The target is a bacterial FMN-dependent NADPH-azoreductase, an enzyme that uses a flavin cofactor to pass electrons from NADPH to azo compounds. The sequence shown may be one domain of it.

Target sequence: MTSTRVAVLVGSLRADSLNRRLAEGLVASAPEGVELQIVDGLGDLPFYNEDIDGETPPAAAVRLRESVAAADRVLVVTPEYNGTMPAVLNNAIDWLSRPYGAGALVGTPLGVVGVTPTPYGGRWAHADVVRSAGVAGASVIEDVTVSQSALDVDPLTDPEVQERLASAVRRLVDVAPVAA

The binder is a 73-residue minibinder made of three helices.

Starting binder sequence: QSLKEYYEREFYQLVSQFEQLLEDGEAQSEEAEKLLEEMREAIERYEKDGLEEAAETAKKMLAYFERERERNR

Here is the predicted structure of the unmutated complex.
């Protein structure tokens, strides 16, 4: 019996961030048959640069590409900085988008969730991830997107928020991968 | 654009700046304290202008950041 493996890309770097804690909760509560794993080391990626993406790319980029290539799905869990995704997440997408047409995201179902302390829940950042990851080749599953405000509920514990996130993960897992 | 939309965008900019300070580990800095004070001043302006809903939303955002600052002490 094999599990469906979901690579989790967290857009914030600090260990105590709300979105990292949200992602850790999703890992701990993964449904039977599903394994979520946070991809470590996004902060170790150099800015994308074609000059260093040759036969021997930086070790951090190799680890990222291998982690995503080994996954059956990708889940992005991200806050919103300045109305868009954090720079560290955008840089990860840049590395994952190469080689052109053959990057690690190509054909992989991808979902986006996140929480913010605004009424809008990060929806602009999440829309930008949908567009950017889609251009990078992912099969983005837009209707699993959860953009949750932390203003009136604690998203880490609220039963309705947790069920929406669990539902998003199940729906992401239920989608058939696009054949390469 | 309504005055409500203008004030919500103003407050969102303060929120975005504070989120960056949290991410940088600067929750206890003088910059963080200054941003919290700017949030309080903005809320007072919204109340004075009769923008009750905007003021209430802004108060919730301020309370969230005060709790996050405590958690990161």
């Amino acid at each position: 019996m094999t599990s469906t493996r979901v690579a989790v890309l967290v857009g914030s770097l600090r260990a105590d961030s709300l979105n990292r804690r949200l992602a850790e909760g999703l890992v701990a509560s993964a449904p039977e048959g599903v394994e979520l794993q946070i991809v470590d080391g996004l902060g170790d990626l150099p800015f994308y640069n074609e000059d260093i993406d040759g036969e021997t790319p930086p070790a951090a980029a190799v680890r990222l590409r291998e982690s995503v290539a080994a996954a059956d799905r990708v889940l992005v869990v991200t806050p919103e900085y300045n109305g868009t995704m954090p720079a560290v997440l955008n840089n990860a997408i840049d590395w994952l988008s190469r080689p052109y047409g053959a990057g690690a995201l190509v054909g992989t179902p991808l979902g986006v969730v996140g929480v913010t302390p605004t009424p809008y829940g990060g929806r602009w950042a999440h829309a930008d991830v949908v567009r950017s990851a889609g251009v990078a080749g992912a099969s983005v599953i837009e209707d699993v997107t959860v953009s949750q405000s932390a203003l009136d509920v604690d998203p880490l514990t609220d039963p309705e928020v947790q069920e929406r996130l669990a539902s998003a993960v199940r729906r992401l897992v239920d989608v058939a991968p696009v054949a390469a | 654009q309504s005055l409500k939309e203008y004030y919500e965008r103003e407050f969102y900019q303060l929120v975005s700046q504070f989120e960056q300070l949290l991410e940088d580990g600067e929750a206890q800095s003088e910059e963080a304290e200054k941003l919290l004070e700017e949030m309080r001043e903005a809320i007072e302006r919204y109340e004075k202008d009769g923008l009750e809903e905007a003021a209430e939303t802004a108060k919730k955002m301020l309370a969230y950041f005060e709790r996050e600052r405590e958690r990161n002490r």

The site on the target is mixed. Leu18, Pro117, Pro119, Ala150 and Leu151 offer apolar surface, and Tyr81, Tyr120 and Trp124 add aromatic rings. Around them sit charges: Arg14 and Arg21 are positive, Asp16, Glu80 and Asp152 negative. The binder meets this surface with helices 1 and 3.

The structures and the binding outcomes are all computed, sensible estimates from a prediction model rather than measurements. Each trial mutates the baseline, meaning the best design so far, and a variant replaces the baseline only if it is predicted to bind better.

## Trial 1: Tyr12His + Lys60Leu

Tyr12, on binder helix 1, hydrogen-bonds to the target's Glu80 and rests against Thr118. Lys60, on helix 3, lies along Leu151 and Asp152 and forms a salt bridge with Asp152.

Note: Tyr12His + Lys60Leu is expected to weaken the complex with the target. The baseline stays as it is. The model does not settle on a reliable placement for this variant, so its new contacts cannot be read. Leucine carries no charge and cannot keep the salt bridge to Asp152, which probably hurts, but the pair does not show how much each mutation costs.

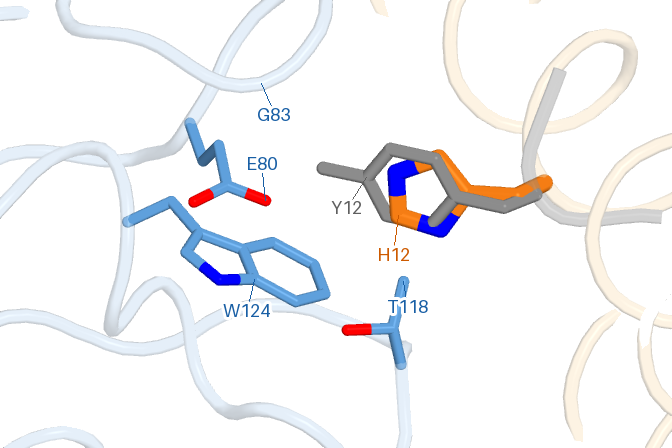
Close-up of Tyr12His, with the old side chain in gray, the new one in orange and the target's Glu80, Gly83, Thr118 and Trp124 in blue. Throughout, dashed lines are the polar contacts of just the one model drawn; the text counts only contacts that most of the models share.

## Trial 2: Val15Ser + Glu23Asp + Asn72Gln

Val15 only grazes the target's Thr118, and Asn72 sits at the edge of Arg14 and Asp16. Glu23 is much busier: its side chain hydrogen-bonds to Tyr81 and to the backbone of Leu13 and Arg14, and it forms a salt bridge with Arg14.

According to the prediction, the Val15Ser + Glu23Asp + Asn72Gln variant binds the target far better than the baseline, and it becomes the new baseline. Asp23 keeps the hydrogen bond to Tyr81 and now packs against that ring, but gives up its contacts with Leu13 and Arg14. Nearby, the binder's Ser16 hydrogen-bonds to the backbone of Asn82, while Gln20 reaches Tyr81 and Asn82. Met61 loses Pro119. Aspartate is shorter than glutamate with the same charge, which may let the helix sit differently here. Still, contacts are both lost and gained, and the three mutations cannot be separated.

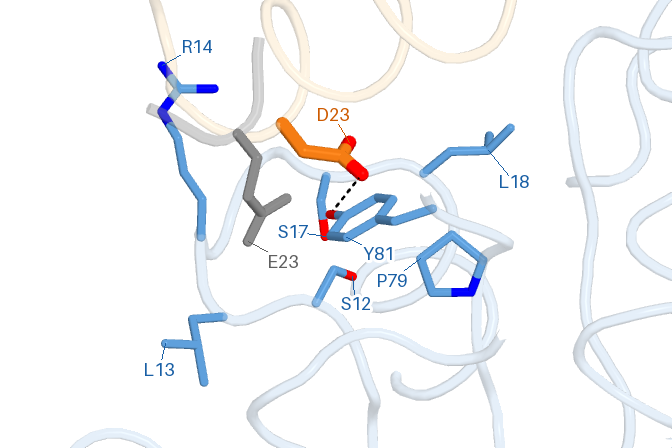
Close-up of Glu23Asp near the target's Ser12, Leu13, Arg14, Ser17, Leu18, Pro79 and Tyr81.

## Trial 3: Gln20Ser + Glu68Trp + Arg71Trp

In the baseline, Gln20 packs on the target's Tyr81 and hydrogen-bonds to Asn82. On helix 3, Glu68 pairs with Arg21, and Arg71 pairs with Asp16 despite lying near the like-charged Arg21.

Gln20Ser + Glu68Trp + Arg71Trp vs. the baseline (predicted binding): large advantage to the baseline, which is kept. No dependable pose emerges for the variant. Tryptophan is bulky and uncharged, so both salt bridges must go, a likely part of the loss. The share of Gln20Ser is unknown.

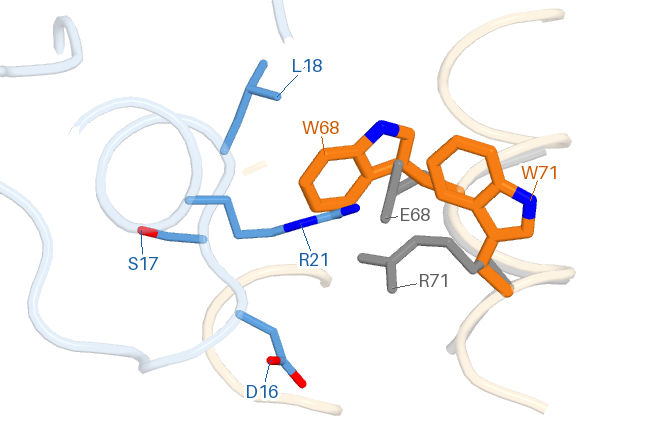
Close-up of Glu68Trp and Arg71Trp near the target's Asp16, Ser17, Leu18 and Arg21.

## Trial 4: Tyr12His

This mutation now stands alone. In the current baseline, Tyr12 hydrogen-bonds to the target's Glu80 and packs on Thr118, Tyr120 and Trp124.

If Tyr12His is introduced into the binder, binding to the target is predicted to weaken, so the baseline stands. His12 keeps Glu80, Tyr120 and Trp124 but loses Thr118. Elsewhere, the binder's Glu8 gains contact with Tyr120, while Gln20 loses its hydrogen bond to Asn82 and Asp23 no longer packs on Tyr81. Histidine is smaller than tyrosine and probably covers this surface less well.

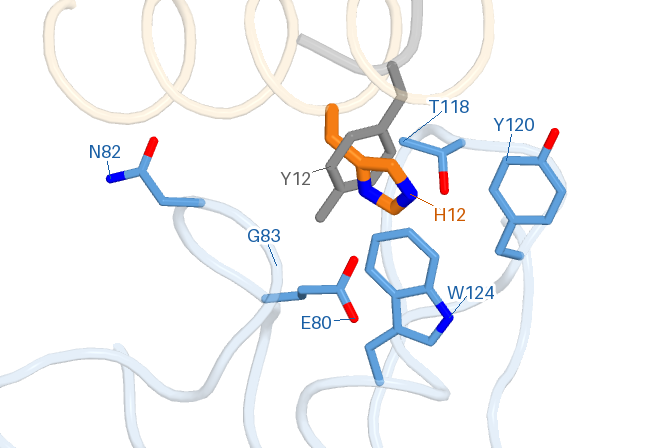
Close-up of Tyr12His near the target's Glu80, Asn82, Gly83, Thr118, Tyr120 and Trp124.

## Trial 5: Glu19His + Phe65His

Glu19 on helix 1 and Phe65 on helix 3 both pack on the target's Pro117.

According to the structural model, Glu19His + Phe65His increases binding to the target, and the variant becomes the baseline. Both histidines still touch Pro117. Around them, the binder's Met61 regains Pro119, Tyr64 reaches Ala150, and the backbone of Asp23 hydrogen-bonds to Arg14. Gln20 loses its hydrogen bond to Asn82. An aromatic ring in place of a charged glutamate may suit the proline better, but the two mutations are not tested apart.

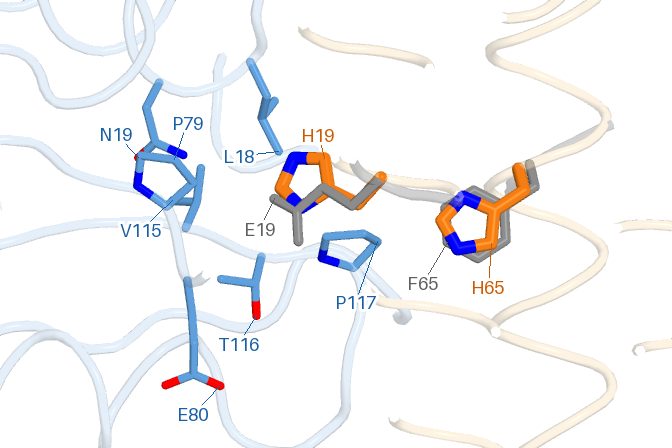
Close-up of Glu19His and Phe65His near the target's Leu18, Asn19, Pro79, Glu80, Val115, Thr116 and Pro117.

## Trial 6: Gln20Glu

Gln20, on helix 1, packs on the target's Tyr81.

Note: Gln20Glu is expected to strengthen the complex with the target, and it is carried forward. Glu20 makes the same contact with Tyr81. The differences lie next door, where the side chains of the binder's Ser15 and Ser16 now hydrogen-bond to the backbone of Pro117 and Glu80. The mutation keeps the size and adds a negative charge, but the contacts at position 20 itself do not explain the gain.

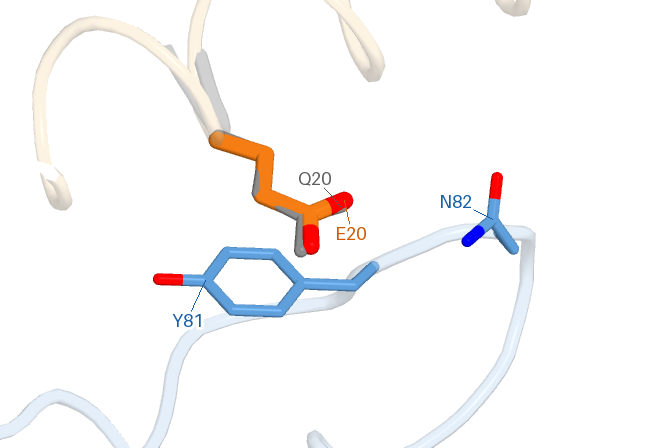
Close-up of Gln20Glu near the target's Tyr81 and Asn82.

## Trial 7: His19Gln + Glu20Gln + Ala27Pro

His19 packs on the target's Pro117 and Glu20 on Tyr81. Ala27 sits in a loop and has no lasting contact with the target.

According to the prediction, the His19Gln + Glu20Gln + Ala27Pro variant binds the target far worse than the baseline, which remains in place. Both glutamines keep their neighbors, and Tyr12 even gains packing on Glu80 and Gly83. However, Ser15 loses its hydrogen bond to Pro117, Asp23 leaves Ser17, and Met61 leaves Pro119. Glu20Gln undoes a mutation that helped on its own, so it probably contributes. How the rest divides is unclear.

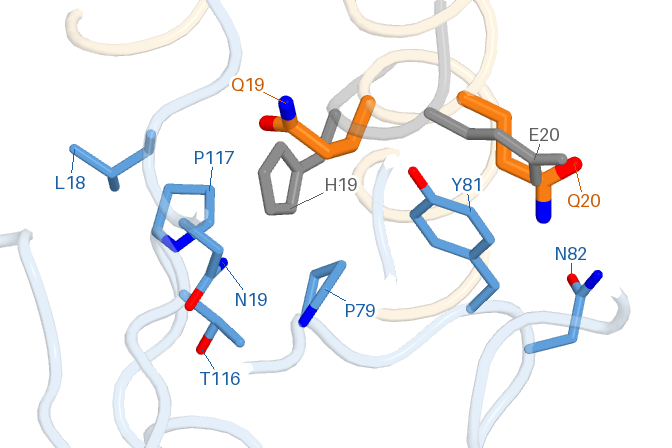
Close-up of His19Gln and Glu20Gln near the target's Leu18, Asn19, Pro79, Tyr81, Asn82, Thr116 and Pro117.

## Trial 8: Met61Leu

Met61, on helix 3, packs on the target's Thr118, Pro119 and Leu151.

Met61Leu vs. the baseline (predicted binding): large advantage to the baseline, which is retained. Leu61 keeps Leu151 and touches Pro117, but loses Thr118 and Pro119. The binder's Ser15 also loses its hydrogen bond to Pro117. Leucine is just as apolar but shorter, so reach is the likely problem.

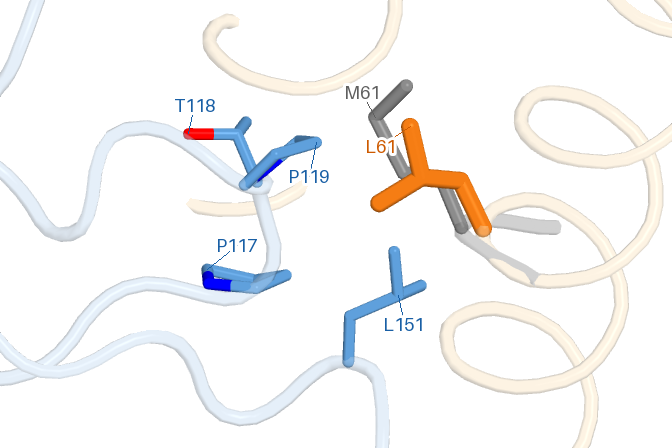
Close-up of Met61Leu near the target's Pro117, Thr118, Pro119 and Leu151.

## Trial 9: Leu51Phe + Tyr64Phe + Arg67Lys

Tyr64 packs on the target's Pro117 and Ala150. Leu51, in a loop, and Arg67, on helix 3, have no stable contact with the target.

If Leu51Phe + Tyr64Phe + Arg67Lys is introduced into the binder, binding to the target is predicted to stay about the same, and the baseline is not replaced. Phe64 holds the same two neighbors, and the side chain of Arg71 gains a hydrogen bond to the backbone of Asp16. Phenylalanine lacks only tyrosine's hydroxyl, which has no recorded polar partner here, so a small effect is plausible.

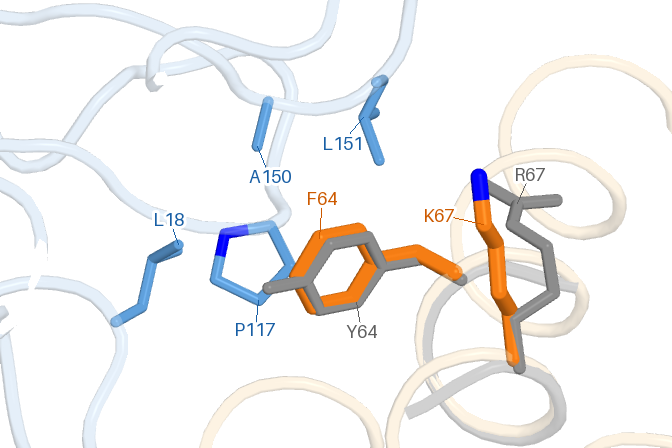
Close-up of Tyr64Phe and Arg67Lys near the target's Leu18, Pro117, Ala150 and Leu151.

## Trial 10: Tyr6Gln + Ser16Thr + Tyr64Phe

Tyr6, on helix 1, does not hold on to the target. The side chain of Ser16 hydrogen-bonds to the backbone of Glu80 and Asn82, and Tyr64 packs on Pro117 and Ala150.

According to the structural model, Tyr6Gln + Ser16Thr + Tyr64Phe increases binding to the target, and this variant is the new baseline. Phe64 adds Leu18 to its neighbors, and Arg71 again hydrogen-bonds to the backbone of Asp16. Thr16 loses its hydrogen bonds and only skims the surface. Phe64 suits an apolar patch, but it brought no gain in its earlier combination, so the improvement cannot be pinned on it.

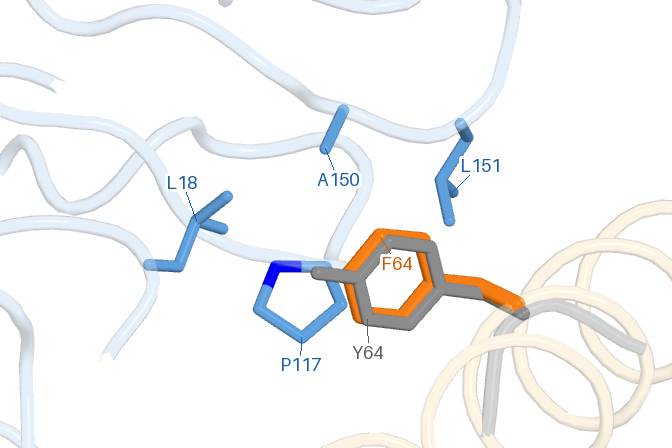
Close-up of Tyr64Phe near the target's Leu18, Pro117, Ala150 and Leu151.

## Trial 11: Asp24Asn + Ser29Thr

Asp24, near the end of helix 1, brushes the target's Arg14. Ser29, in a loop, makes no steady contact.

Note: Asp24Asn + Ser29Thr is expected to leave the complex with the target unchanged, and the baseline is kept. Asn24 brushes Arg14 just as lightly. Removing a negative charge near an arginine could matter, but this contact is probably too slight.

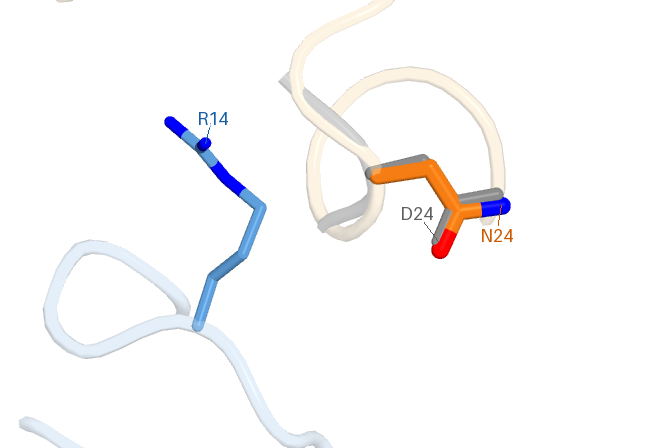
Close-up of Asp24Asn near the target's Arg14.

## Trial 12: Ser15Leu + Gly25Arg

The side chain of Ser15 hydrogen-bonds to the backbone of the target's Pro117. Gly25, in a loop, comes close to Arg14.

According to the prediction, the Ser15Leu + Gly25Arg variant binds the target far worse than the baseline, which stays. The variant has no trustworthy pose. Leucine's side chain cannot hydrogen-bond, so the link to Pro117 is necessarily lost, though Gly25Arg may share the blame.

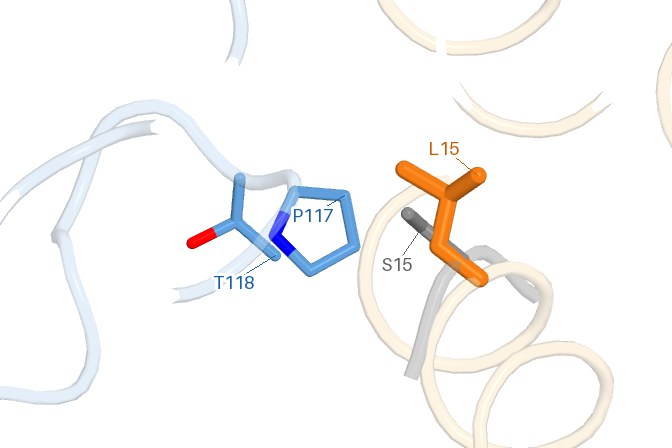
Close-up of Ser15Leu, the variant laid onto the earlier design's pose, near the target's Pro117 and Thr118.

## Trial 13: Gln28Phe + Ala32Gly + Ala55Leu

None of these residues touches the target steadily. Gln28 is in a loop, Ala32 on helix 2 and Ala55 on helix 3.

Gln28Phe + Ala32Gly + Ala55Leu vs. the baseline (predicted binding): large advantage to the baseline, which holds. The variant's pose is too uncertain to interpret, and the old contacts offer no explanation. The bulkier side chains may disturb the binder's own packing.

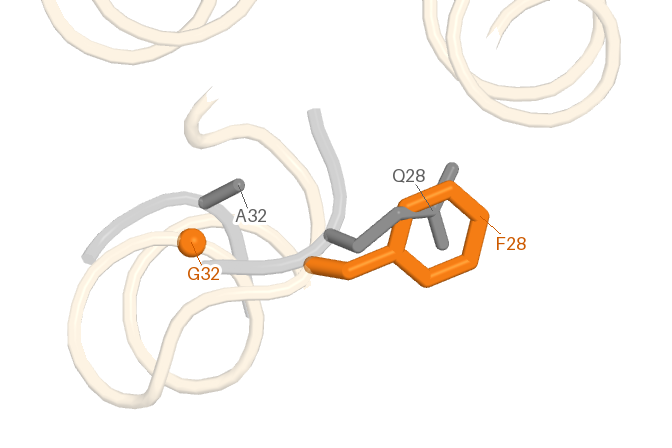
Close-up of Gln28Phe and Ala32Gly, with no target residue close enough to be drawn.

## Trial 14: Gln1Met + Asp24Asn

Gln1, at the start of the chain, has no stable contact with the target. Asp24 brushes Arg14.

If Gln1Met + Asp24Asn is introduced into the binder, binding to the target is predicted to stay about the same. The baseline is unchanged. Met1 remains free of the target and Asn24 still brushes Arg14, so there is little for either mutation to alter.

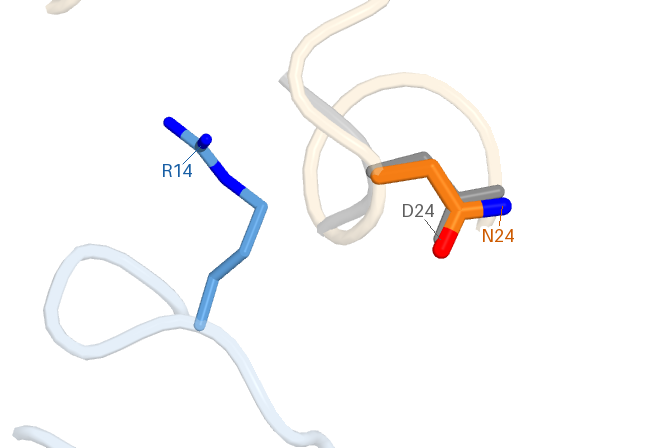
Close-up of Asp24Asn, here paired with Gln1Met, near the target's Arg14.

## Trial 15: Asp24Asn + Ala32Gly

Asp24 has its usual light touch on Arg14, and Ala32, on helix 2, faces no target residue.

According to the structural model, Asp24Asn + Ala32Gly leaves binding to the target essentially unaffected, and the baseline stays. The contacts do not change. Since Ala32Gly is tolerated here, the large loss in its earlier combination more likely involves Gln28Phe, Ala55Leu or both.

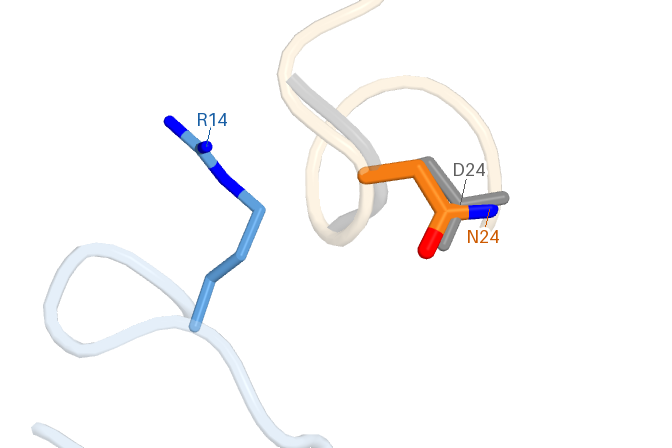
Close-up of Asp24Asn, here paired with Ala32Gly, near the target's Arg14.

## Trial 16: Phe64Lys

Phe64, on helix 3, packs on the target's Leu18, Pro117 and Ala150.

Note: Phe64Lys is expected to weaken the complex with the target by a large margin, and the baseline is kept. The model finds no convincing pose. A charged lysine is probably a poor substitute for an aromatic ring against this apolar patch.

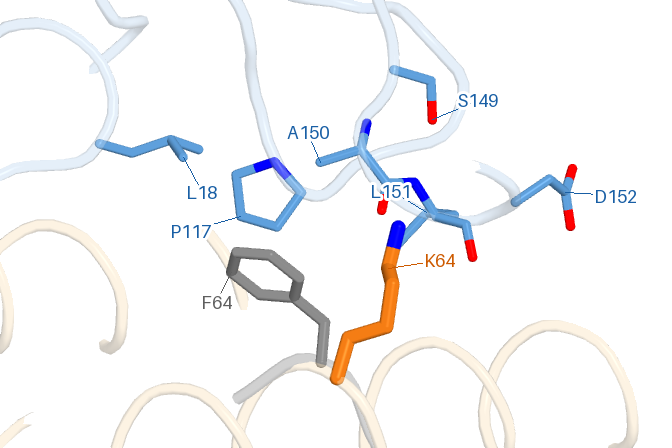
Close-up of Phe64Lys, the variant laid onto the earlier design's pose, near the target's Leu18, Pro117, Ser149, Ala150, Leu151 and Asp152.

## Trial 17: Asp24Asn + Glu26Leu + Glu33Asp

Asp24 skims Arg14. Glu26, in a loop, and Glu33, on helix 2, have no lasting contact with the target.

According to the prediction, the Asp24Asn + Glu26Leu + Glu33Asp variant binds the target no differently from the baseline, which remains. The mutated positions behave as before, and the only recorded change is that Asp23 loses its packing on Ser12. These side chains probably lie too far out to matter much.

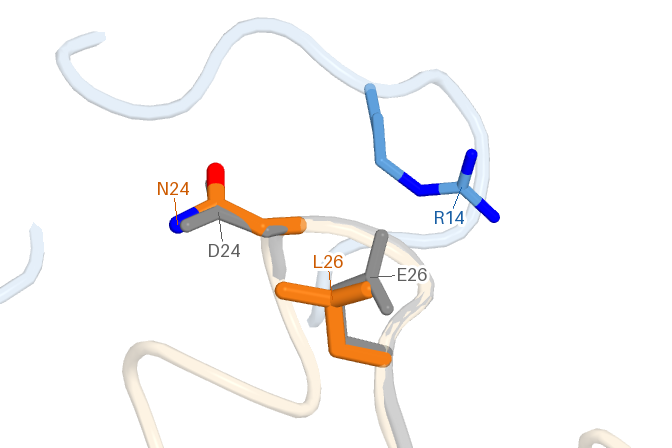
Close-up of Asp24Asn and Glu26Leu near the target's Arg14.

## Trial 18: Gln1Met

Gln1 is tested alone, and it still has no steady contact with the target.

Gln1Met vs. the baseline (predicted binding): a tie, so the baseline is kept. Met1 makes no steady contact either, which fits the absence of an effect.

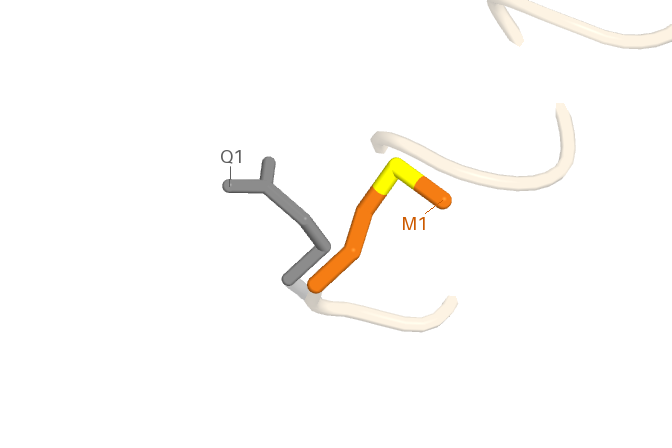
Close-up of Gln1Met, with no target residue close enough to be drawn.

## The best design

The overall best is the variant from Trial 10, predicted to bind far better than the starting design, with a confidently modelled interface.

Final binder sequence: QSLKEQYEREFYQLSTQFHELLDDGEAQSEEAEKLLEEMREAIERYEKDGLEEAAETAKKMLAFHERERERQR

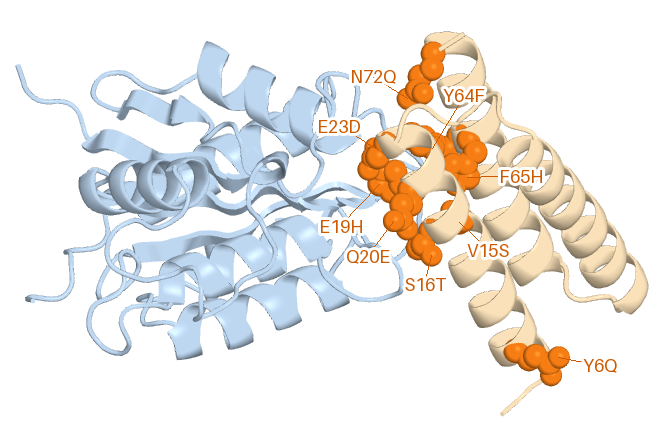
The whole final complex, with the target in pale blue, the binder in pale orange and the side chains that differ from the start as orange spheres.

## What this target wants from a binder

The predictions favor a core of well-fitted apolar and aromatic side chains. Position 64 needs an aromatic ring against Leu18, Pro117 and Ala150: tyrosine and phenylalanine both serve, while lysine fails badly. Position 61 wants methionine's reach across Thr118, Pro119 and Leu151, and leucine is not enough. Position 12 prefers tyrosine, which joins a hydrogen bond to Glu80 with broad packing; histidine is weaker.

On helix 1, glutamate is favored over glutamine at position 20, though the contacts do not show why. Histidines at 19 and 65, beside Pro117, and aspartate at 23, beside Tyr81, arrived in successful combinations, so their separate worth is unproven. Serine at 15 can hydrogen-bond to the backbone of Pro117, and leucine there is a risk.

Around the core, charges should match: Lys60 with Asp152, Glu68 with Arg21, Arg71 with Asp16. Replacing them with large neutral side chains went with predicted losses, though always alongside other mutations. Positions 1 and 24 tolerate the changes tried and offer little to gain. Distance from the target is no guarantee of safety, however, since bulky mutations at 28 and 55 were part of a combination predicted to fail.